# Mutating a minibinder against DinB

The binder covers a largely helical surface of the damage-inducible protein DinB from Paenibacillus, along with a neighbouring loop. Every structure and binding effect described here is predicted by computation, with nothing measured.

Target sequence: MTTPVTMYHFHAWATQTIIDRLKELPVELYTQEIQSSSFASLSRALAHIYLVDVVWLDILNGKDMMESMTARHEMQQQIESKSLSEMEALFKELTLKYLTFFGEQPDLEKTILLDNPYADSRDIRLSQIVFQVVNHGTYHRGNITTMLRQTGHASTMTEYALFWYQEDAAPLGTAASF

Starting binder, 72 residues: MRKLTREELIEKVAEIYGQKASDLTPEEREEVLYVIDTMEAFGVNPDSATDEQLDAALEIAPSLYERLKARQ

The two are predicted to dock like this:
């Protein structure tokens, strides 16, 4: 398993770890309005991570960025209205799609032209996009941690170093050992 | 570069089309915030974005974009 794929497994584990923590909390908290500069609720924070992950997967599969962003905007309200358990199922489904992509594209150091509607077009390696997915998720999981504390609840640990010691983190979708 | 609050970012976008943030419906404000969050996620800082960059970014929400353009 290559380093980008290992980092994606961390991302999936960290996101599930946040969801598991949210399941321990009052169900009303998930949609509760929180005074935050990043997101109005926990549900919107998770929906944002999910929808951006979908756009990056579309790009990895060769879809136009503007076209994907427009399609995901049309889904935004629907995704934000999902229950926590429905979001868990959506994230698990999305993880399988990413793992399918990794199985079909063994050379993640391949370069593509990224046609970004907000910035100059540029060359980028597929592995750099995977690292952006992981980094973006980590950034917003930090926001979720702060939102939990603002509402008087303990958060949970999703550090990459913790992932190294998680036996269940390694095997999903991987070939038997590398 | 001065950091803008979410309300200030909504105001910045509304002003492109001759509006105030208070002229936008709650749903329109959420759509603007979606565009703002998307810009950040794909590598553009909305605090320093030009009016032209913000106008172009709103095309990912074409129904919102057409409604705002009609208000100019």
């Amino acid at each position: 398993m290559t380093t980008p794929v290992t980092m994606y497994h961390f991302h999936a584990w960290a996101t599930q770890t946040i969801i598991d923590r949210l399941k321990e909390l009052p169900v009303e908290l998930y949609t509760q309005e929180i005074q935050s500069s990043s997101f109005a609720s926990l549900s919107r924070a998770l929906a944002h991570i999910y929808l951006v992950d979908v756009v990056w997967l579309d790009i990895l599969n060769g879809k136009d960025m503007m076209e994907s962003m427009t399609a995901r905007h049309e889904m935004q309200q629907q995704i934000e209205s999902k229950s926590l358990s429905e979001m868990e199922a959506l994230f698990k489904e999305l993880t399988l799609k990413y793992l399918t992509f990794f199985g079909e594209q063994p050379d993640l150091e391949k370069t593509i032209l990224l046609d970004n509607p907000y910035a100059d077009s540029r060359d980028i390696r597929l592995s750099q996009i995977v690292f952006q997915v992981v980094n973006h998720g980590t950034y917003h999981r930090g926001n979720i941690t702060t939102m939990l504390r603002q509402t008087g609840h303990a958060s949970t640990m999703t550090e990459y170093a913790l992932f190294w010691y998680q036996e269940d983190a390694a095997p999903l979708g991987t070939a038997a050992s590398f | 570069m001065r950091k803008l609050t979410r309300e200030e970012l909504i105001e910045k976008v509304a002003e492109i089309y001759g509006q105030k943030a208070s002229d936008l419906t709650p749903e329109e404000r959420e759509e603007v915030l979606y565009v703002i969050d998307t810009m950040e996620a794909f590598g553009v800082n909305p605090d320093s974005a030009t009016d032209e960059q913000l106008d172009a970014a709103l095309e990912i929400a074409p129904s919102l974009y057409e409604r705002l353009k009609a208000r100019q």

Each mutant carries two binder mutations and is compared with the parent sequence, the best design up to that point.

## 1. A41V+E59F

Problem: What do A41V in helix 2 and E59F in helix 3 do?

Solution: The mutant ranks far worse and has no reliable pose. In the parent sequence, A41 fits against target V52 and H136, with a backbone hydrogen bond to Q132, while E59 only grazes target M66 and T70. Branched valine may crowd the first site, though E59F could also be responsible.

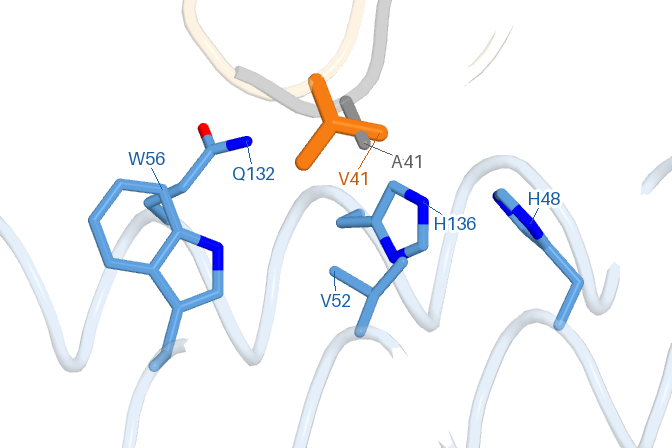
A41V near target V52, Q132 and H136, with the old side chain gray, the new one orange and target residues blue. Throughout, dashed lines are the polar contacts of just the one model drawn; the discussion ignores those that don't recur across predictions.

## 2. A41W+A57E

Problem: How does A41W fare with A57E in helix 3?

Solution: The predicted effect is strongly negative, and the placement is uncertain. Tryptophan may be too bulky for alanine's space beside target V52 and H136, and glutamate puts a charge where A57 meets target Y118.

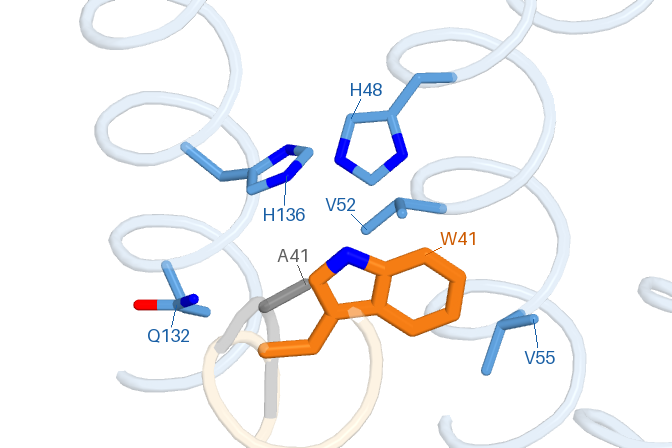
A41W near target V52, Q132 and H136.

## 3. T38D+F42R

Problem: What happens when T38D+F42R puts charges on helix 2?

Solution: The ranking is about the same, so the parent sequence stays. D38 gains a hydrogen bond to target Y118. R42 keeps phenylalanine's contacts with target V52, V55, W56, M65 and Y118, and hydrogen-bonds to the V52 backbone. Both positions lose target M69, so the new bonds may just offset lost packing.

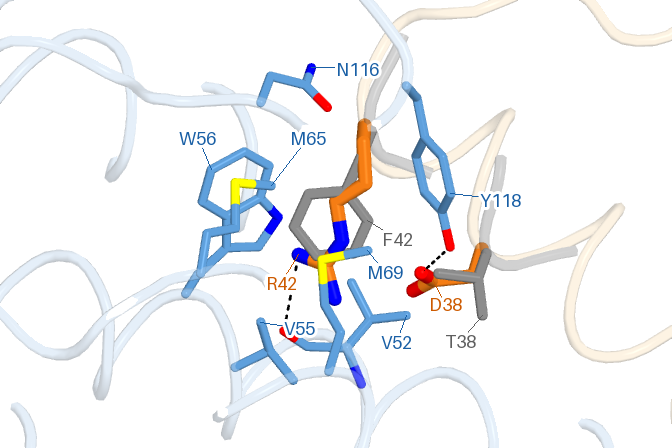
F42R and T38D near target V52, W56, M69 and Y118.

## 4. F42Y+A57I

Problem: What comes of enlarging two side chains with F42Y+A57I?

Solution: This mutant ranks better and becomes the parent sequence. Y42 holds target V55, W56, M65 and M69 but loses V52 and Y118. I57 offers target Y118 more nonpolar surface than alanine does, which may help. Binder A56 also reaches Y118, and binder Y34 gains a hydrogen bond to target H48 while losing one to the H73 backbone.

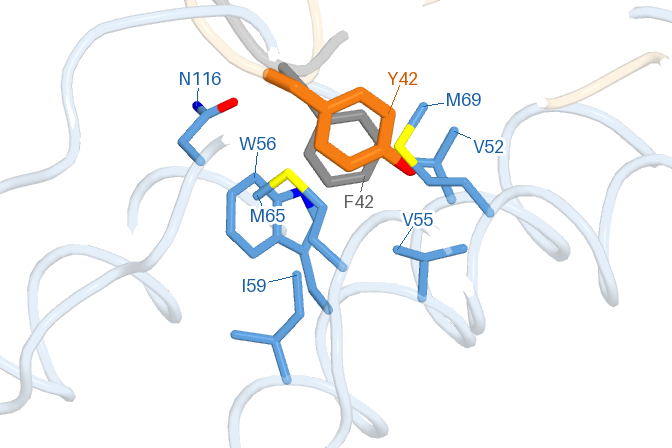
F42Y near target V55, W56, M65 and M69.

## 5. V35L+Y42F

Problem: What follows from V35L+Y42F, both in helix 2?

Solution: The predicted effect is positive, and both mutations carry forward. The longer L35 rests against target H73, which valine only brushes. F42 regains target V52, and binder M39 picks up target M69 and Y118. With position 42 restored, the gain over the start belongs to V35L and A57I together.

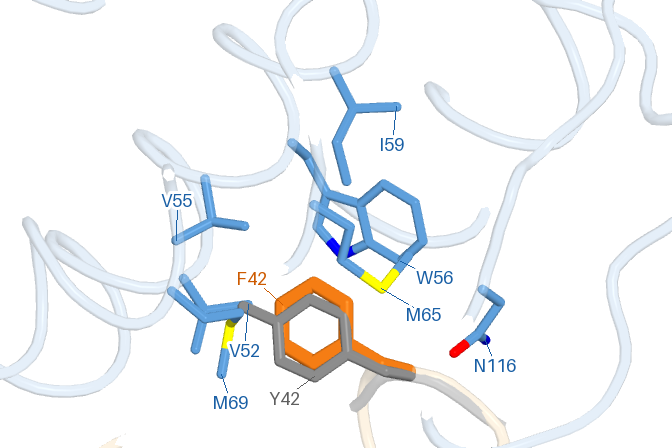
Y42F near target V52, W56, M65 and M69.

## 6. F42Y+A56K

Problem: How does F42Y fare beside A56K in helix 3?

Solution: The mutant ranks far worse. Y42 keeps phenylalanine's contacts and K56 adds target P117 to Y118, but binder M39 loses target M69 and Y118. Since tyrosine is tolerated in mutant 4, lysine's charge against the target loop is the likelier cause.

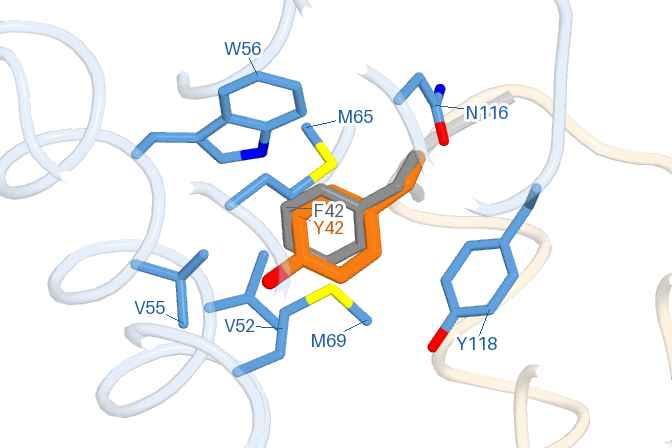
F42Y near target V52, W56, M69 and Y118.

## 7. G43V+Q53M

Problem: What do G43V in a loop and Q53M in helix 3 do?

Solution: The predicted effect is sharply negative, with no dependable pose. Both original residues merely skim target A119, and Q53 also Y118. Glycine may allow a turn that valine resists, but the contacts cannot settle this.

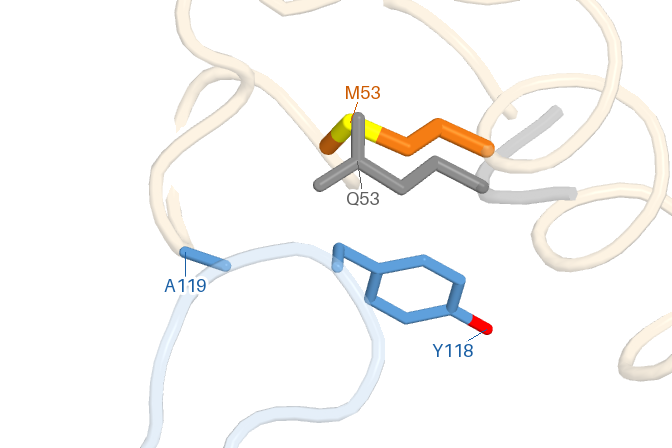
Q53M near target Y118 and A119.

## 8. Y34V+V44I

Problem: What results from Y34V in helix 2 with V44I in the following loop?

Solution: The result ranks far worse. V34 still touches target Q76 but lacks the hydroxyl for tyrosine's hydrogen bond to H48. I44 keeps valine's contact with target Y118. Binder T38 and M39 also lose packing, suggesting that helix 2 sits less snugly.

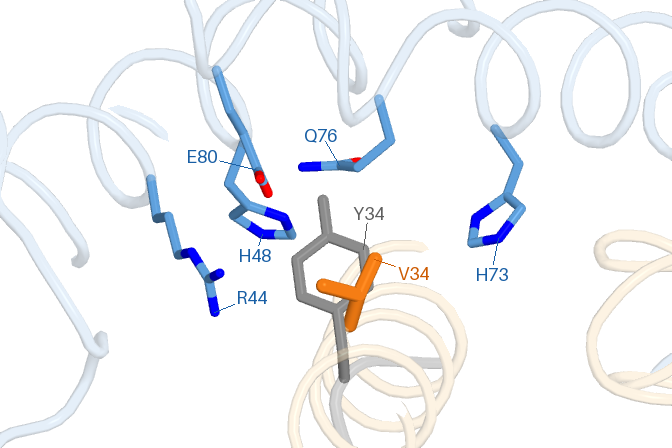
Y34V near target H48, H73 and Q76.

## 9. Y34S+F42V

Problem: What happens when Y34S+F42V replaces two rings with small side chains?

Solution: A large negative effect is predicted. S34 hydrogen-bonds to target Q76 instead of H48. V42 retains target M65 and M69 but loses V52, V55 and W56, probably leaving that hydrophobic pocket underfilled.

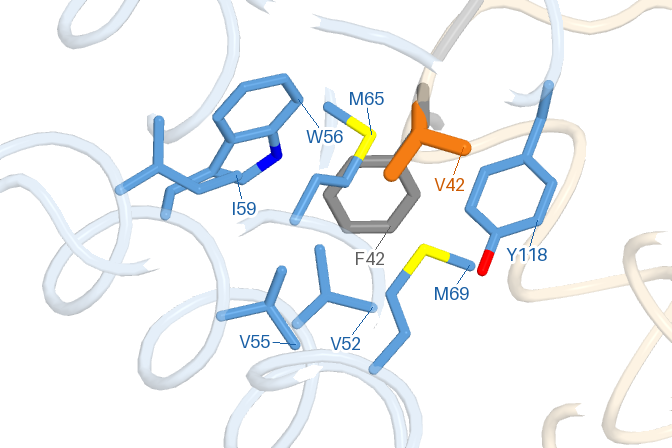
F42V near target V52, V55, W56 and M65.

## 10. L35I+A56F

Problem: How does the nonpolar pair L35I+A56F compare?

Solution: It ranks worse. I35 keeps target H73, and F56 extends beyond target Y118 to M66 and P117, while binder I60 loses H73. The ring may displace helix 3, so added contact need not mean a better fit.

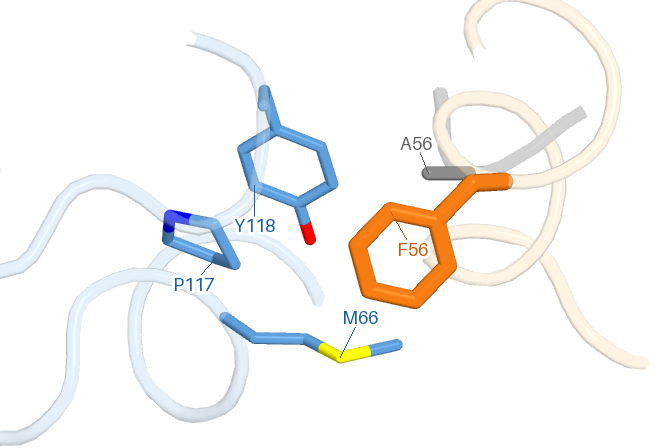
A56F near target M66, P117 and Y118.

## 11. L35T+I60L

Problem: What does L35T do together with I60L in helix 3?

Solution: The predicted effect is negative. The shorter, polar T35 makes no lasting target contact. L60 keeps target M69 and Y118 but trades packing against H73 for a backbone hydrogen bond. Binder E31 and Y34 lose their hydrogen bonds to target H73 and H48, suggesting a looser grip on the histidines.

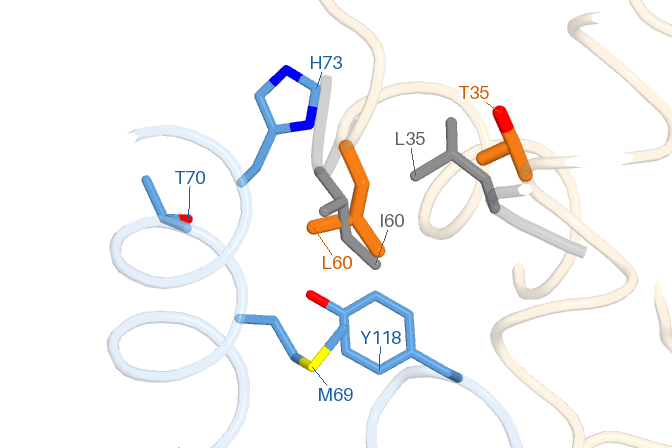
I60L and L35T near target M69, H73 and Y118.

## 12. V44F+I57A

Problem: What if V44F adds bulk while I57A removes it?

Solution: The predicted effect is roughly neutral, and neither mutation is kept. F44 lies against target Y118 as valine does, while A57 hardly reaches it. The larger ring may compensate for the smaller side chain.

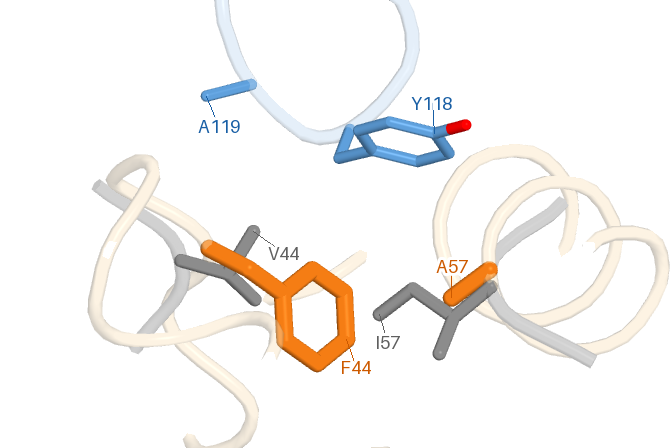
V44F and I57A near target Y118 and A119.

## 13. A41N+F42L

Problem: How do the adjacent mutations A41N+F42L fare?

Solution: They rank far worse, without a trustworthy pose. Asparagine may crowd alanine's place by target H136, and leucine offers less surface than phenylalanine to the pocket around target W56.

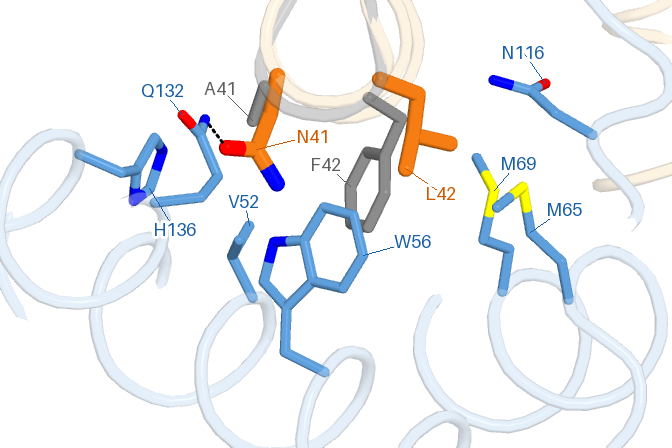
F42L and A41N near target W56, M65, Q132 and H136.

## 14. Q53Y+P62H

Problem: What comes of Q53Y in helix 3 and P62H in helix 4?

Solution: The predicted effect is strongly negative. Q53 lightly touches target Y118 and A119, and P62 target T70; neither replacement holds a contact. Binder I57 also loses target Y118. Removing proline might alter the start of helix 4, but the cause is unclear.

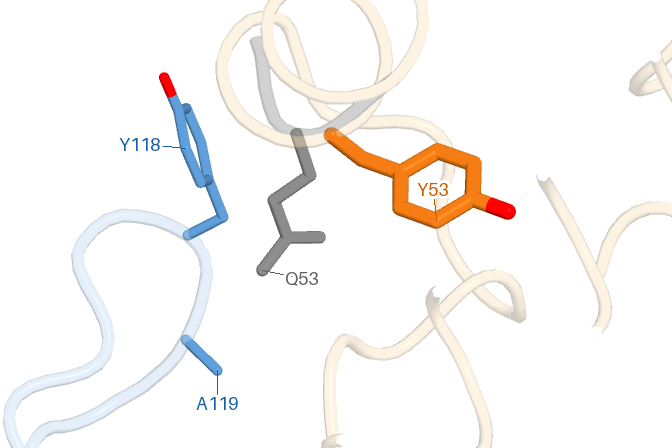
Q53Y near target Y118 and A119.

## 15. F42M+I57M

Problem: What do the methionines of F42M+I57M do?

Solution: This mutant ranks far worse. M42 keeps most of the pocket but loses target V52, and M57 scarcely meets target Y118. Binder E31 and L35 lose their bond and packing, respectively, with target H73. Hydrophobicity alone appears insufficient without a matching shape.

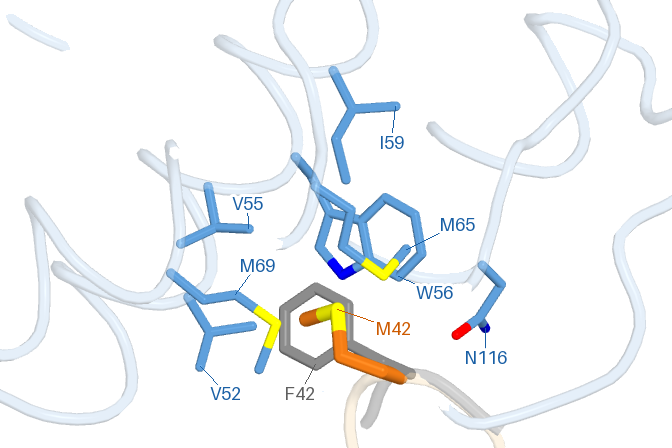
F42M near target V52, W56, M65 and M69.

## 16. F42H+I60A

Problem: What follows from F42H+I60A?

Solution: The ranking is far worse, and the pose is unresolved. Histidine brings a smaller, polar ring to the pocket around target W56, while alanine probably cannot span target M69, H73 and Y118 as I60 does.

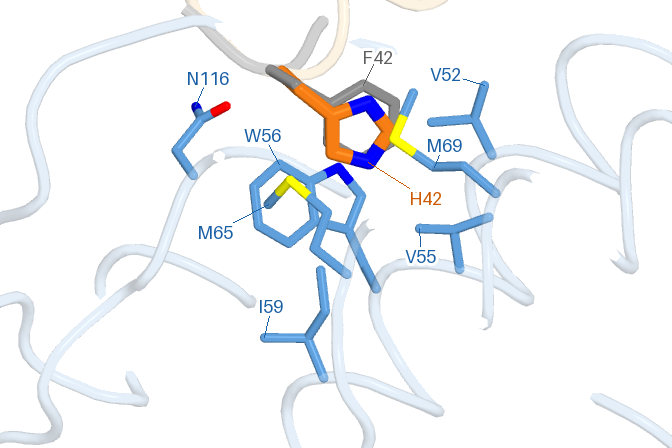
F42H near target V52, W56, M65 and M69.

## 17. F42K+A56S

Problem: How does F42K+A56S compare?

Solution: The predicted effect is very negative, with no convincing pose. Lysine may bury a charge in phenylalanine's pocket without the hydrogen bonding seen for arginine in mutant 3. Serine also adds polarity beside target Y118.

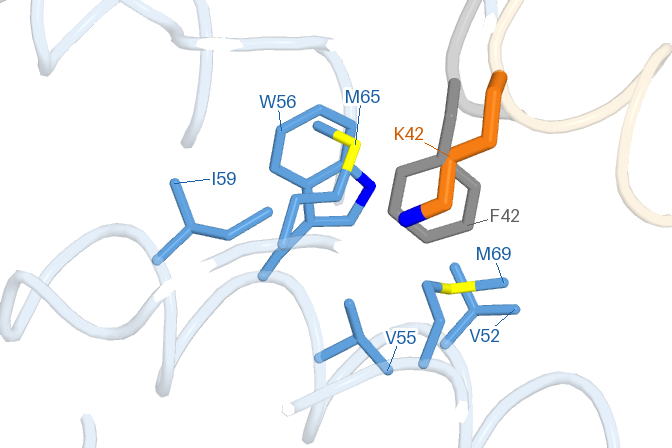
F42K laid onto the parent sequence's pose, near target V52, W56, M65 and M69.

## What the target wants

The best design is mutant 5, which differs from the start by V35L+A57I. It ranks far better than the start and has a confidently predicted interface.

Final binder: MRKLTREELIEKVAEIYGQKASDLTPEEREEVLYLIDTMEAFGVNPDSATDEQLDAILEIAPSLYERLKARQ

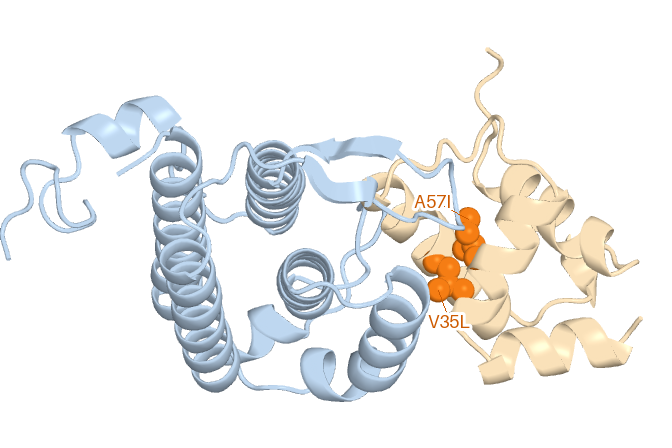
The whole final complex, with the target pale blue, the binder pale orange and side chains that differ from the start as orange spheres.

Because mutations come in pairs, single-position preferences are inferences. The predictions favor a large aromatic side chain at binder position 42, filling the pocket of target V52, V55, W56, M65 and M69 while its backbone hydrogen-bonds to N116. Phenylalanine fits, tyrosine can serve, and arginine breaks even alongside T38D. Next door, they favor small A41 against target H136.

They also favor nonpolar cover for target Y118 from binder M39, V44, A56, I57 and I60. Target H73 takes packing from binder L35 and I60 and a hydrogen bond from E31, while binder Y34 hydrogen-bonds to target H48.

The changes to avoid, judging by the predicted rankings, are enlarging A41, shrinking Y34 or F42, putting lysine at 42, and replacing A56 with something bulky or polar. Mutants that alter the lightly contacting G43, Q53 and P62 also rank far worse, so little contact does not make a position free to change.